Scientist: The target is a plasmid stabilization protein from Methylococcaceae: MTKPVRVRPLADTEIDALADYIARDNPHAALRFLEATQQTFDRIREQPGIGSRRYAHLPMLSGLRFWPVEGFEKHLVFYLERENHIDVLRVLHSARNVPMILLNEE

The starting design is a 78-residue minibinder: NEEAEKEFEEEQEELYEIVEEADNPEELLEKFEETEEIVERVFKSMKKLMSDDFENSKKIVRKMIKIMGRALKKEAEQ

Co-folded model of the target and the binder:
Amino acid sequence: MTKPVRVRPLADTEIDALADYIARDNPHAALRFLEATQQTFDRIREQPGIGSRRYAHLPMLSGLRFWPVEGFEKHLVFYLERENHIDVLRVLHSARNVPMILLNEE
Amino acid sequence: NEEAEKEFEEEQEELYEIVEEADNPEELLEKFEETEEIVERVFKSMKKLMSDDFENSKKIVRKMIKIMGRALKKEAEQ
Repeated sequence: MTKPVRVRPLADTEIDALADYIARDNPHAALRFLEATQQTFDRIREQPGIGSRRYAHLPMLSGLRFWPVEGFEKHLVFYLERENHIDVLRVLHSARNVPMILLNEE
Repeated sequence: NEEAEKEFEEEQEELYEIVEEADNPEELLEKFEETEEIVERVFKSMKKLMSDDFENSKKIVRKMIKIMGRALKKEAEQ
């Protein structure tokens, strides 16, 4: 059985901000981004082990994985697999200083 | 145009109510089948989800409605 996905408030706000930014130039692309974000949550729910562990060796980031929003490869979904759910912590554009953001804004 | 803006806000509020009242993705899809193609695609992709993830799907639809509303308002101002 798959675990439910729980999106943290900060990640939810980040999805809003990313979609709004995209919509300024292309509202249809923003709609596709939102659709793809949900599809990515579904993919992670079905296969939690798919995400990269690139940052999981850093202090306080043990177990952290990420996977790109499909079709929007520069937008990364950061998550942890918990005992009873999958915790989506952040959704960030890869152009940002991802390690600094993750370590400073737990 | 104040009347157009008021009408738009009322339509947006009605769409939010439909999303909040739905018990599952199939119900939302049925209510929106004659609406925007993108909303229909989103709900079809979520049709497989009979799980806790439905609440996340509702949040995504709300974000889509907000974006569509802003796009329509921008076109009306031009």

Where do they meet?

Colleague: On a mostly helical face of the target, where a hydrophobic patch around Pro27, Leu31 and Leu34 borders the acidic Asp12, Asp16 and Asp20. The binder's fourth helix covers the patch with Ile60, Met64, Ile67, Met68 and Ala71, while its Lys63 and Arg70 pair with the acids. All structures and binding outcomes here are computed, with no experiment behind them.

Scientist: Tell me whether N56D+A71R affects how the binder binds the target.

Colleague: It seems to: predicted binding weakens. Binder Asn56 hydrogen-bonds to the backbone of target Val5, and binder Ala71 rests on target Pro27, but the candidate has no reliable placement. Aspartate cannot donate a side-chain hydrogen bond as asparagine can, which may matter, though either mutation could be responsible.

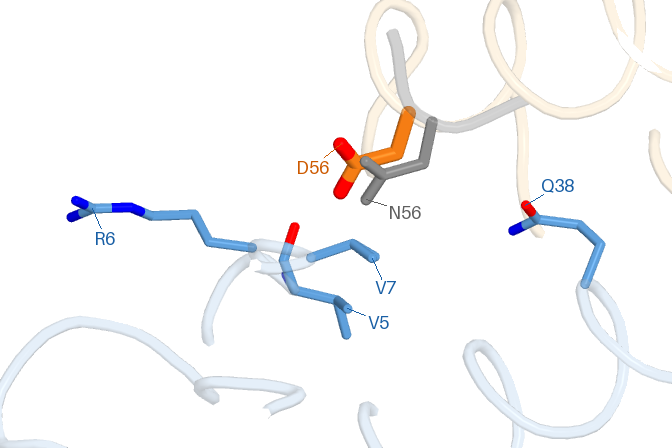
N56D is shown near target Val5 and Val7, with the old side chain gray, the new one orange and target residues blue. These views use one predicted model apiece and draw its polar contacts as dashes; a bond that most other predictions lack is treated as absent in the text.

Scientist: Does L28M+F43V+A71R sacrifice binding strength?

Colleague: No, predicted strength improves, and this becomes the current lead. Binder Arg71 keeps the contact with target Pro27, while binder positions 28 and 43 have no lasting target contact before or after. Elsewhere, binder Ser51 gains a hydrogen bond to target Asp42, and binder Asp53 and Ile60 settle against target Arg45 and Gln38. The helices may adjust internally, but no single mutation can take the credit.

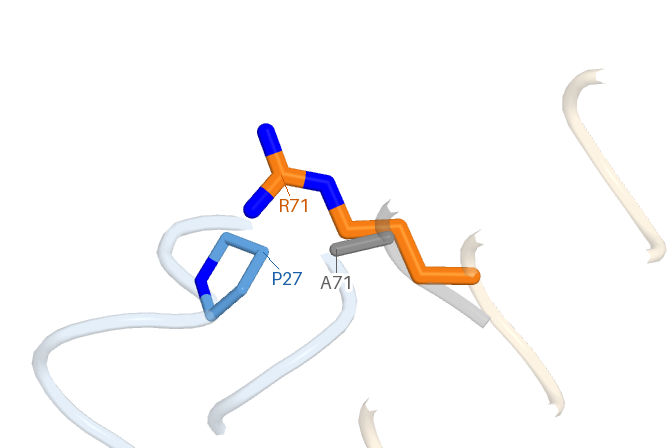
A71R is shown beside target Pro27.

Scientist: Should L49K+S57A+K63N be avoided?

Colleague: Yes, predicted binding drops sharply, and no dependable complex emerges. In the current lead, Leu49 lies against target Glu35 and Gln38, and binder Ser57 grazes that glutamine. Binder Lys63 forms salt bridges with target Asp12 and Asp16, hydrogen-bonds to the Asp12 backbone, and lays its hydrocarbon stem along target Ile15 and Leu34. Short, neutral asparagine probably cannot replace all that.

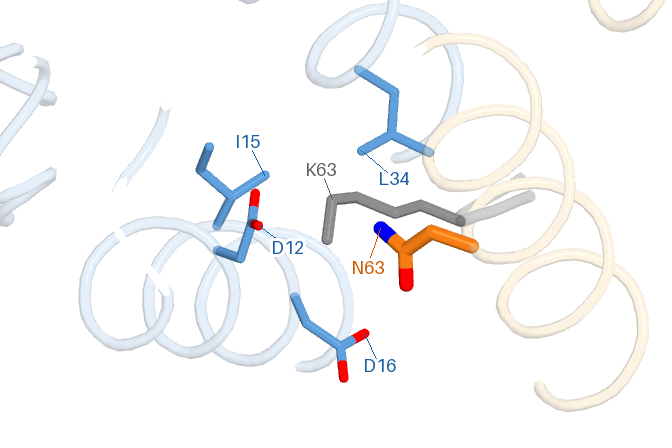
K63N is shown with target Asp12, Ile15, Asp16 and Leu34.

Scientist: Does D53N+K63L+M64H weaken binding?

Colleague: Yes, it is predicted to, severely, leaving the binder's position uncertain. The mutations remove the charges that pair binder Asp53 with target Arg45 and binder Lys63 with the target's aspartates. They also put a polar ring where binder Met64 meets target Leu31, Leu34 and Glu35. Any of these could contribute.

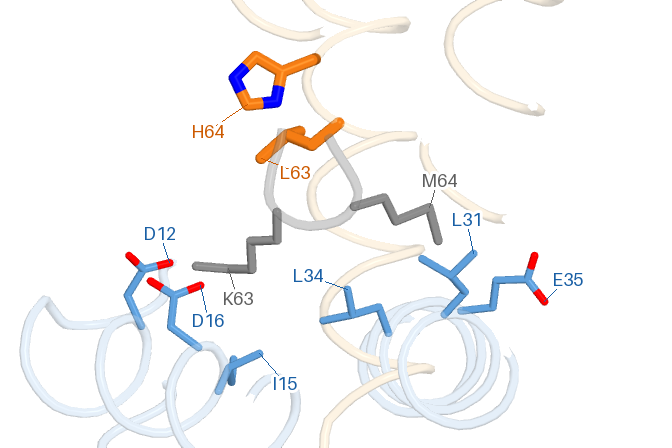
K63L+M64H is shown with target Asp12, Asp16, Leu31 and Leu34.

Scientist: Is R41Q+I67L+R71N harmful or helpful to the complex?

Colleague: Very harmful, by prediction. In the current lead, Arg41 has no stable partner on the target, Ile67 sits against target Ala19 and Ala23, and binder Arg71 covers target Pro27. Leucine branches differently and asparagine offers less packing surface, but without a trustworthy structure for the candidate, those explanations are guesses.

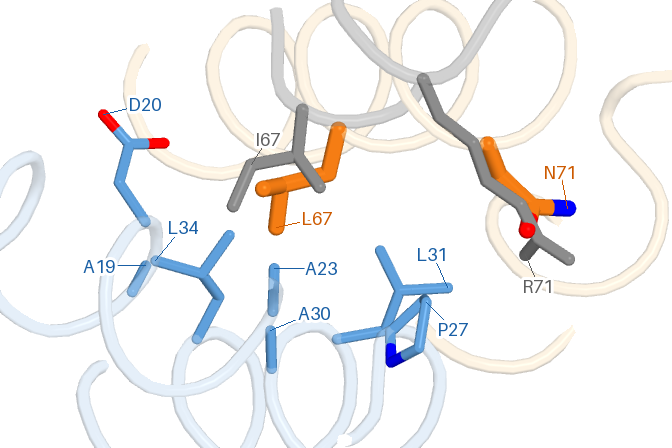
I67L+R71N is shown with target Ala19, Ala23 and Pro27.

Scientist: Tell me whether I67G+R70N affects binding.

Colleague: It seems to: modelled binding weakens greatly, with no clear docking arrangement. Glycine removes the side chain facing target Ala19 and Ala23 and tends to destabilize helices. Asparagine also gives up binder Arg70's salt bridge to target Asp20, though the two effects cannot be separated.

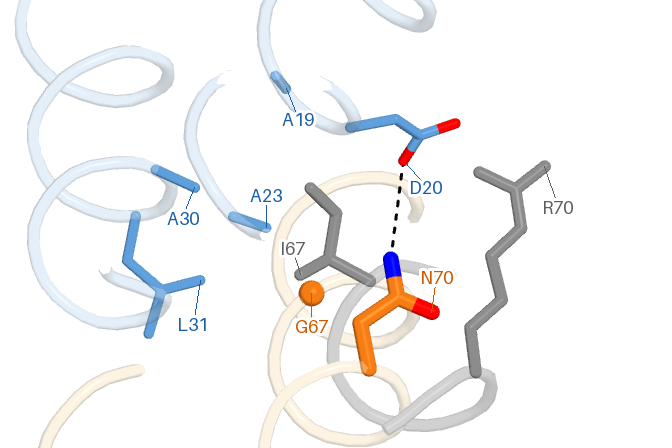
I67G+R70N is shown with target Ala19, Asp20 and Ala23.

Scientist: Does D52R+K63R sacrifice binding strength?

Colleague: Yes, much of the predicted strength goes, along with any convincing placement. Binder Asp52 only brushes target Arg45, but an arginine there could repel it. At binder position 63 the positive charge survives, yet arginine's broad tip may fit target Asp12 and Asp16 less well than lysine's.

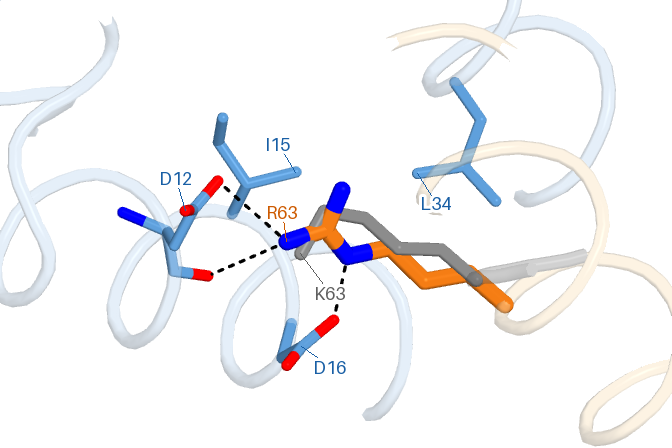
K63R is shown with target Asp12, Ile15, Asp16 and Leu34.

Scientist: Should I67V+R70K be avoided?

Colleague: No, it greatly boosts predicted binding and becomes the current lead. The binder shifts: where its Ile67 touched target Ala19 and Ala23, Val67 nestles against target Pro27, Ala30 and Leu31. Binder Lys70 keeps the salt bridge to target Asp20. Ile38, on the binder's third helix, now reaches target Leu31, Arg32 and Glu35, while binder Ser51 lets go of target Asp42 and binder Met64 of target Glu35. The two smaller side chains may together allow a seating that makes better use of the third helix.

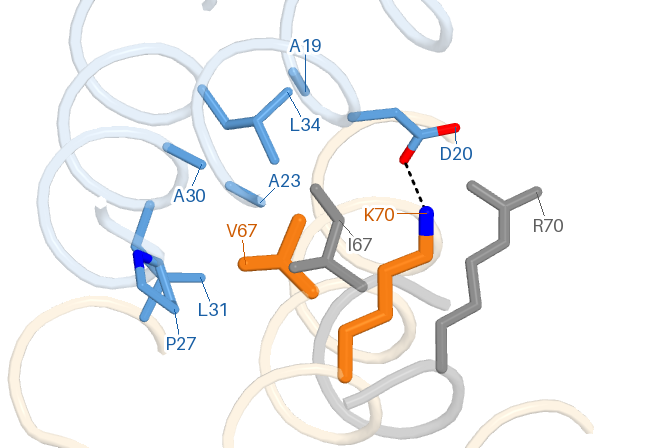
I67V+R70K is shown with target Asp20, Pro27, Ala30 and Leu31.

Scientist: Does V42N+L49W weaken binding?

Colleague: Yes, markedly, in the prediction. Binder Leu49 only skims the target, whereas Trp49 presses on target Glu35, Gln38 and Gln39, and binder Ser45 gains a hydrogen bond to that glutamate. However, binder position 42 loses its packing on target Glu35, and binder Ile38 comes away too. The new contacts apparently cannot make up for that third-helix packing.

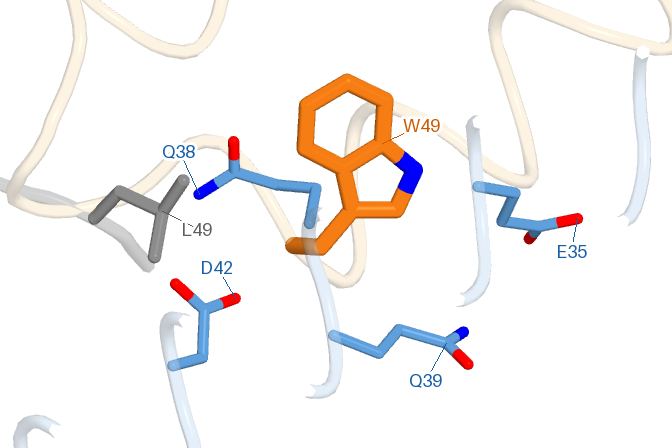
L49W is shown with target Glu35, Gln38, Gln39 and Asp42.

Scientist: Is E36T+L49F+K74Q harmful or helpful?

Colleague: It is predicted to be very harmful. Binder Phe49 makes fuller contact than leucine, at target Glu35 and Gln38, and binder Asp52 gains a salt bridge to target Arg45. Against that, the binder loses Lys74's hydrogen bond to the target Arg24 backbone, Glu36's faint touch on target Leu31, and Ile38's contact with target Arg32. An aromatic ring in the loop may again disturb the seating.

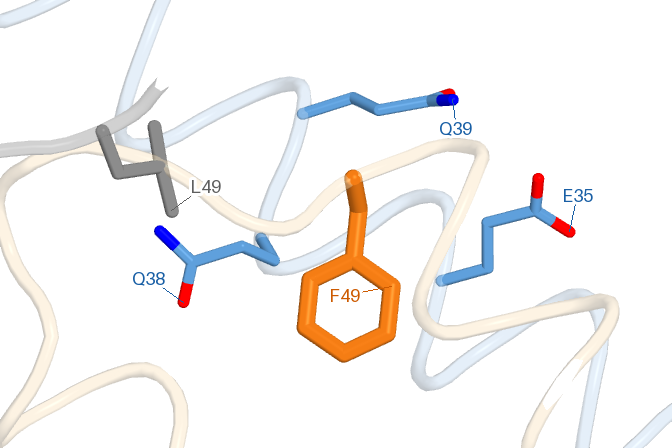
L49F is shown with target Glu35, Gln38 and Gln39.

Scientist: Tell me whether A4L+K70L affects binding.

Colleague: It seems to: predicted binding improves, making this the current lead. Binder position 4 makes no consistent target contact with either side chain. Binder Leu70 trades lysine's salt bridge to target Asp20 for glancing contact with that residue and target Ala23. That bridge looks dispensable, but the contacts don't explain the gain.

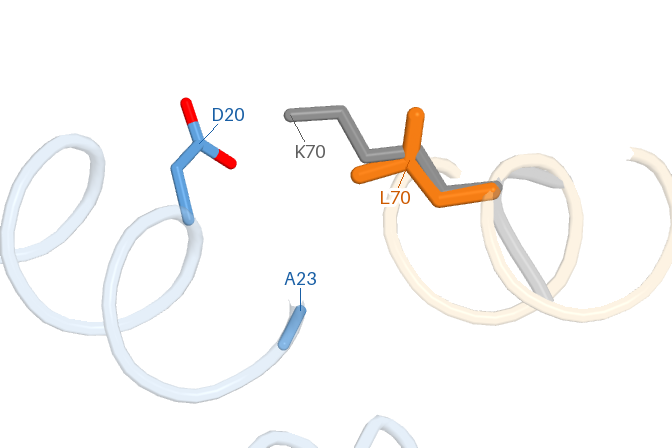
K70L is shown with target Asp20 and Ala23.

Scientist: Does I38V+M64L sacrifice binding strength?

Colleague: Yes, the computed loss is large, and the binder finds no definite seat. Its Ile38 and Met64 both lean on target Leu31 in the current lead, with the methionine also reaching target Leu34. Valine is shorter than isoleucine and leucine less flexible than methionine, so shape seems to matter here as well as hydrophobicity.

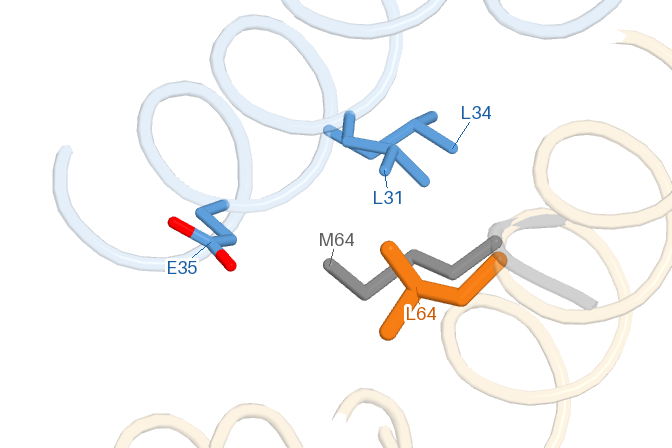
M64L is shown with target Leu31, Leu34 and Glu35.

Scientist: Should K63E+K66M+K74R be avoided?

Colleague: Yes, expected binding falls steeply, and the new contacts cannot be assigned. Glutamate at binder position 63 would face target Asp12 and Asp16, making repulsion a likely cause. Methionine also removes binder Lys66's salt bridge to target Asp20. Whether binder Arg74 could keep lysine's bond to the target Arg24 backbone is unknown.

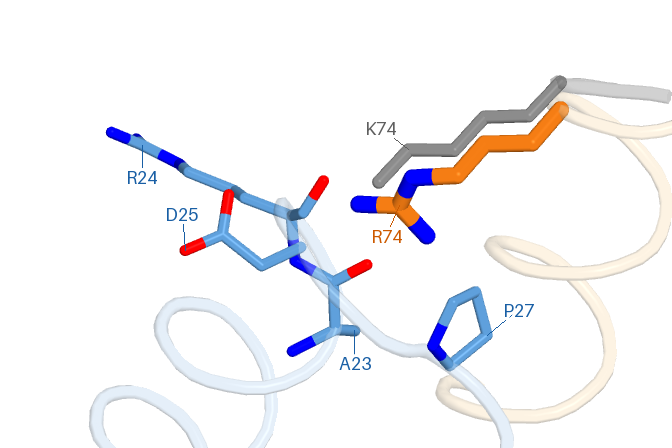
K74R is shown with target Ala23, Arg24, Asp25 and Pro27.

Scientist: Does K66W+R71H weaken binding?

Colleague: Yes, predicted binding is far weaker, with no well-defined complex. Tryptophan cannot reproduce binder Lys66's salt bridge to target Asp20, and histidine may cover target Pro27 less well than binder Arg71 does. Both mutations also reduce positive charge near an acidic stretch of the target, which could add to the cost.

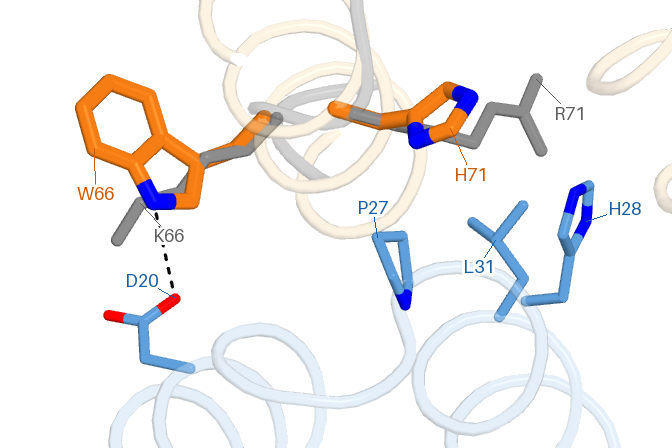
K66W+R71H is shown with target Asp20, Pro27, His28 and Leu31.

Scientist: Is V42I+D53W harmful or helpful to the complex?

Colleague: Strongly harmful as modelled, and the binding geometry becomes unreliable. In the current lead, Asp53 pairs with target Arg45, touches target Pro4 and hydrogen-bonds to the target Val5 backbone. Bulky, uncharged tryptophan probably suits that spot poorly. Isoleucine might also crowd the place where binder Val42 meets target Glu35.

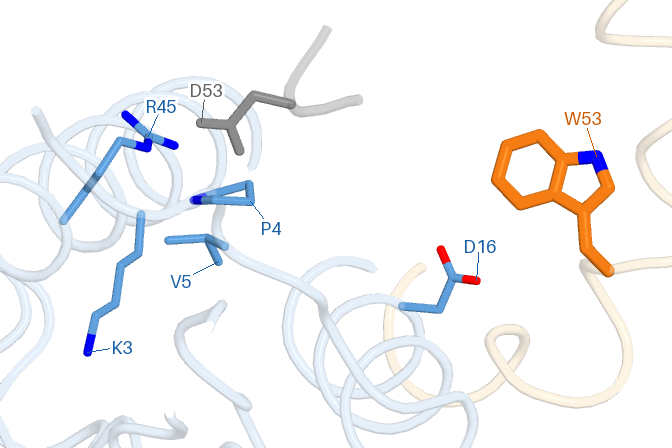
D53W is shown with target Pro4, Val5 and Arg45.

Scientist: Tell me whether K59S+L70Q+K74E affects binding.

Colleague: It seems to: computed binding weakens greatly. Binder Ser59 hydrogen-bonds to target Asp12, which the lysine only grazed, and binder Gln70 still brushes target Asp20. But binder Glu74 loses the bond to the target Arg24 backbone, and binder Lys48 its salt bridge to target Glu46. Those losses, with a more negative helix near the target's acids, may outweigh the new bond.

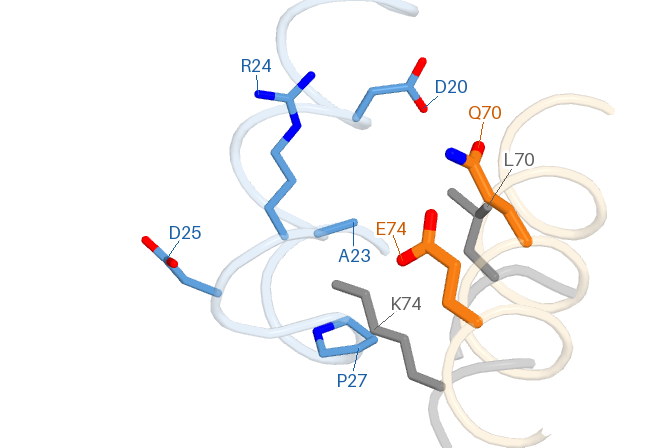
L70Q+K74E is shown with target Asp20, Ala23, Arg24 and Asp25.

Scientist: Does E36K+S57Y sacrifice binding strength?

Colleague: Yes, a great deal, according to the prediction. Binder Ser57's hydrogen bond to target Gln38 gives way to a marginal tyrosine contact, and binder position 36 no longer brushes target Leu31. Binder Ser51 regains its bond to target Asp42, but binder Ile38 loses its packing. The larger ring may push the binder out of its seating, although the charge reversal could contribute.

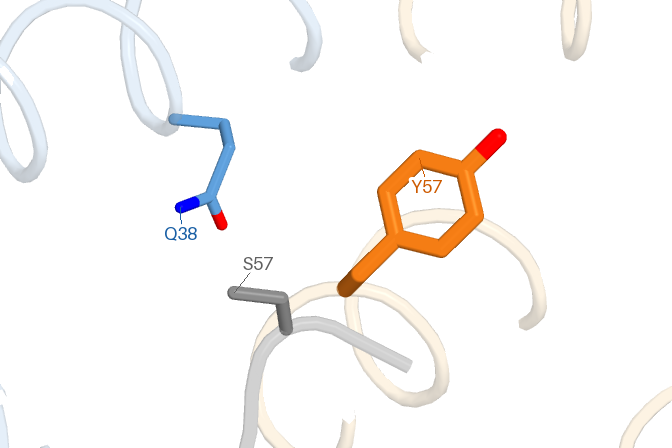
S57Y is shown beside target Gln38.

Scientist: Which design comes out best overall?

Colleague: The current lead, carrying A4L+L28M+F43V+I67V+R70L+A71R relative to the start, and predicted to bind far better than that starting design. Its sequence is: NEELEKEFEEEQEELYEIVEEADNPEEMLEKFEETEEIVERVVKSMKKLMSDDFENSKKIVRKMIKVMGLRLKKEAEQ

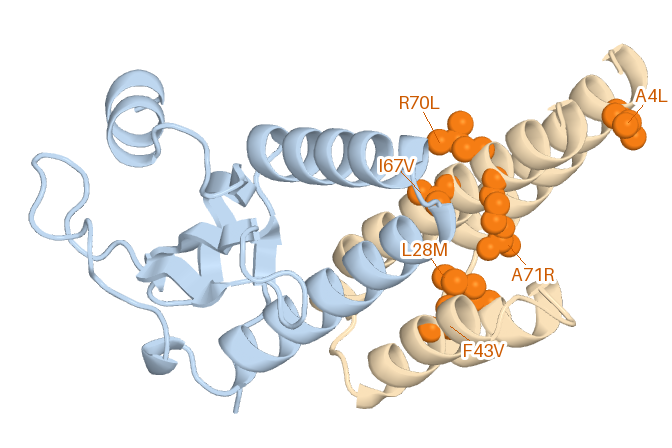
The whole final complex is shown with the target pale blue, the binder pale orange and side chains that differ from the start as orange spheres.

Scientist: So what does this target want from a binder?

Colleague: The predictions favor closely fitted hydrophobic side chains over target Pro27, Ala30, Leu31 and Leu34. The binder supplies Ile60, Met64, Val67 and Met68, with Arg71 covering the proline. Its third helix widens the contact, with Ile38 reaching target Leu31 and Arg41 and Val42 engaging target Glu35.

Around that core, they favor complementary charges: binder Lys63 and Lys66 facing target Asp12, Asp16 and Asp20, binder Asp53 facing target Arg45, and binder Lys48 facing target Glu46. Binder Asn56 and Lys74 hydrogen-bond to the target backbone, and a small serine at binder position 57 suits target Gln38. Binder position 70 can do without a charge.

They disfavor removing or reversing those paired charges, aromatic bulk at binder positions 49, 53, 57 and 66, glycine in the contact helix, and changes that pull binder Ile38 away. Even conservative swaps in the core can matter greatly in either direction. Since every candidate combines mutations, each of these single-position preferences remains an inference.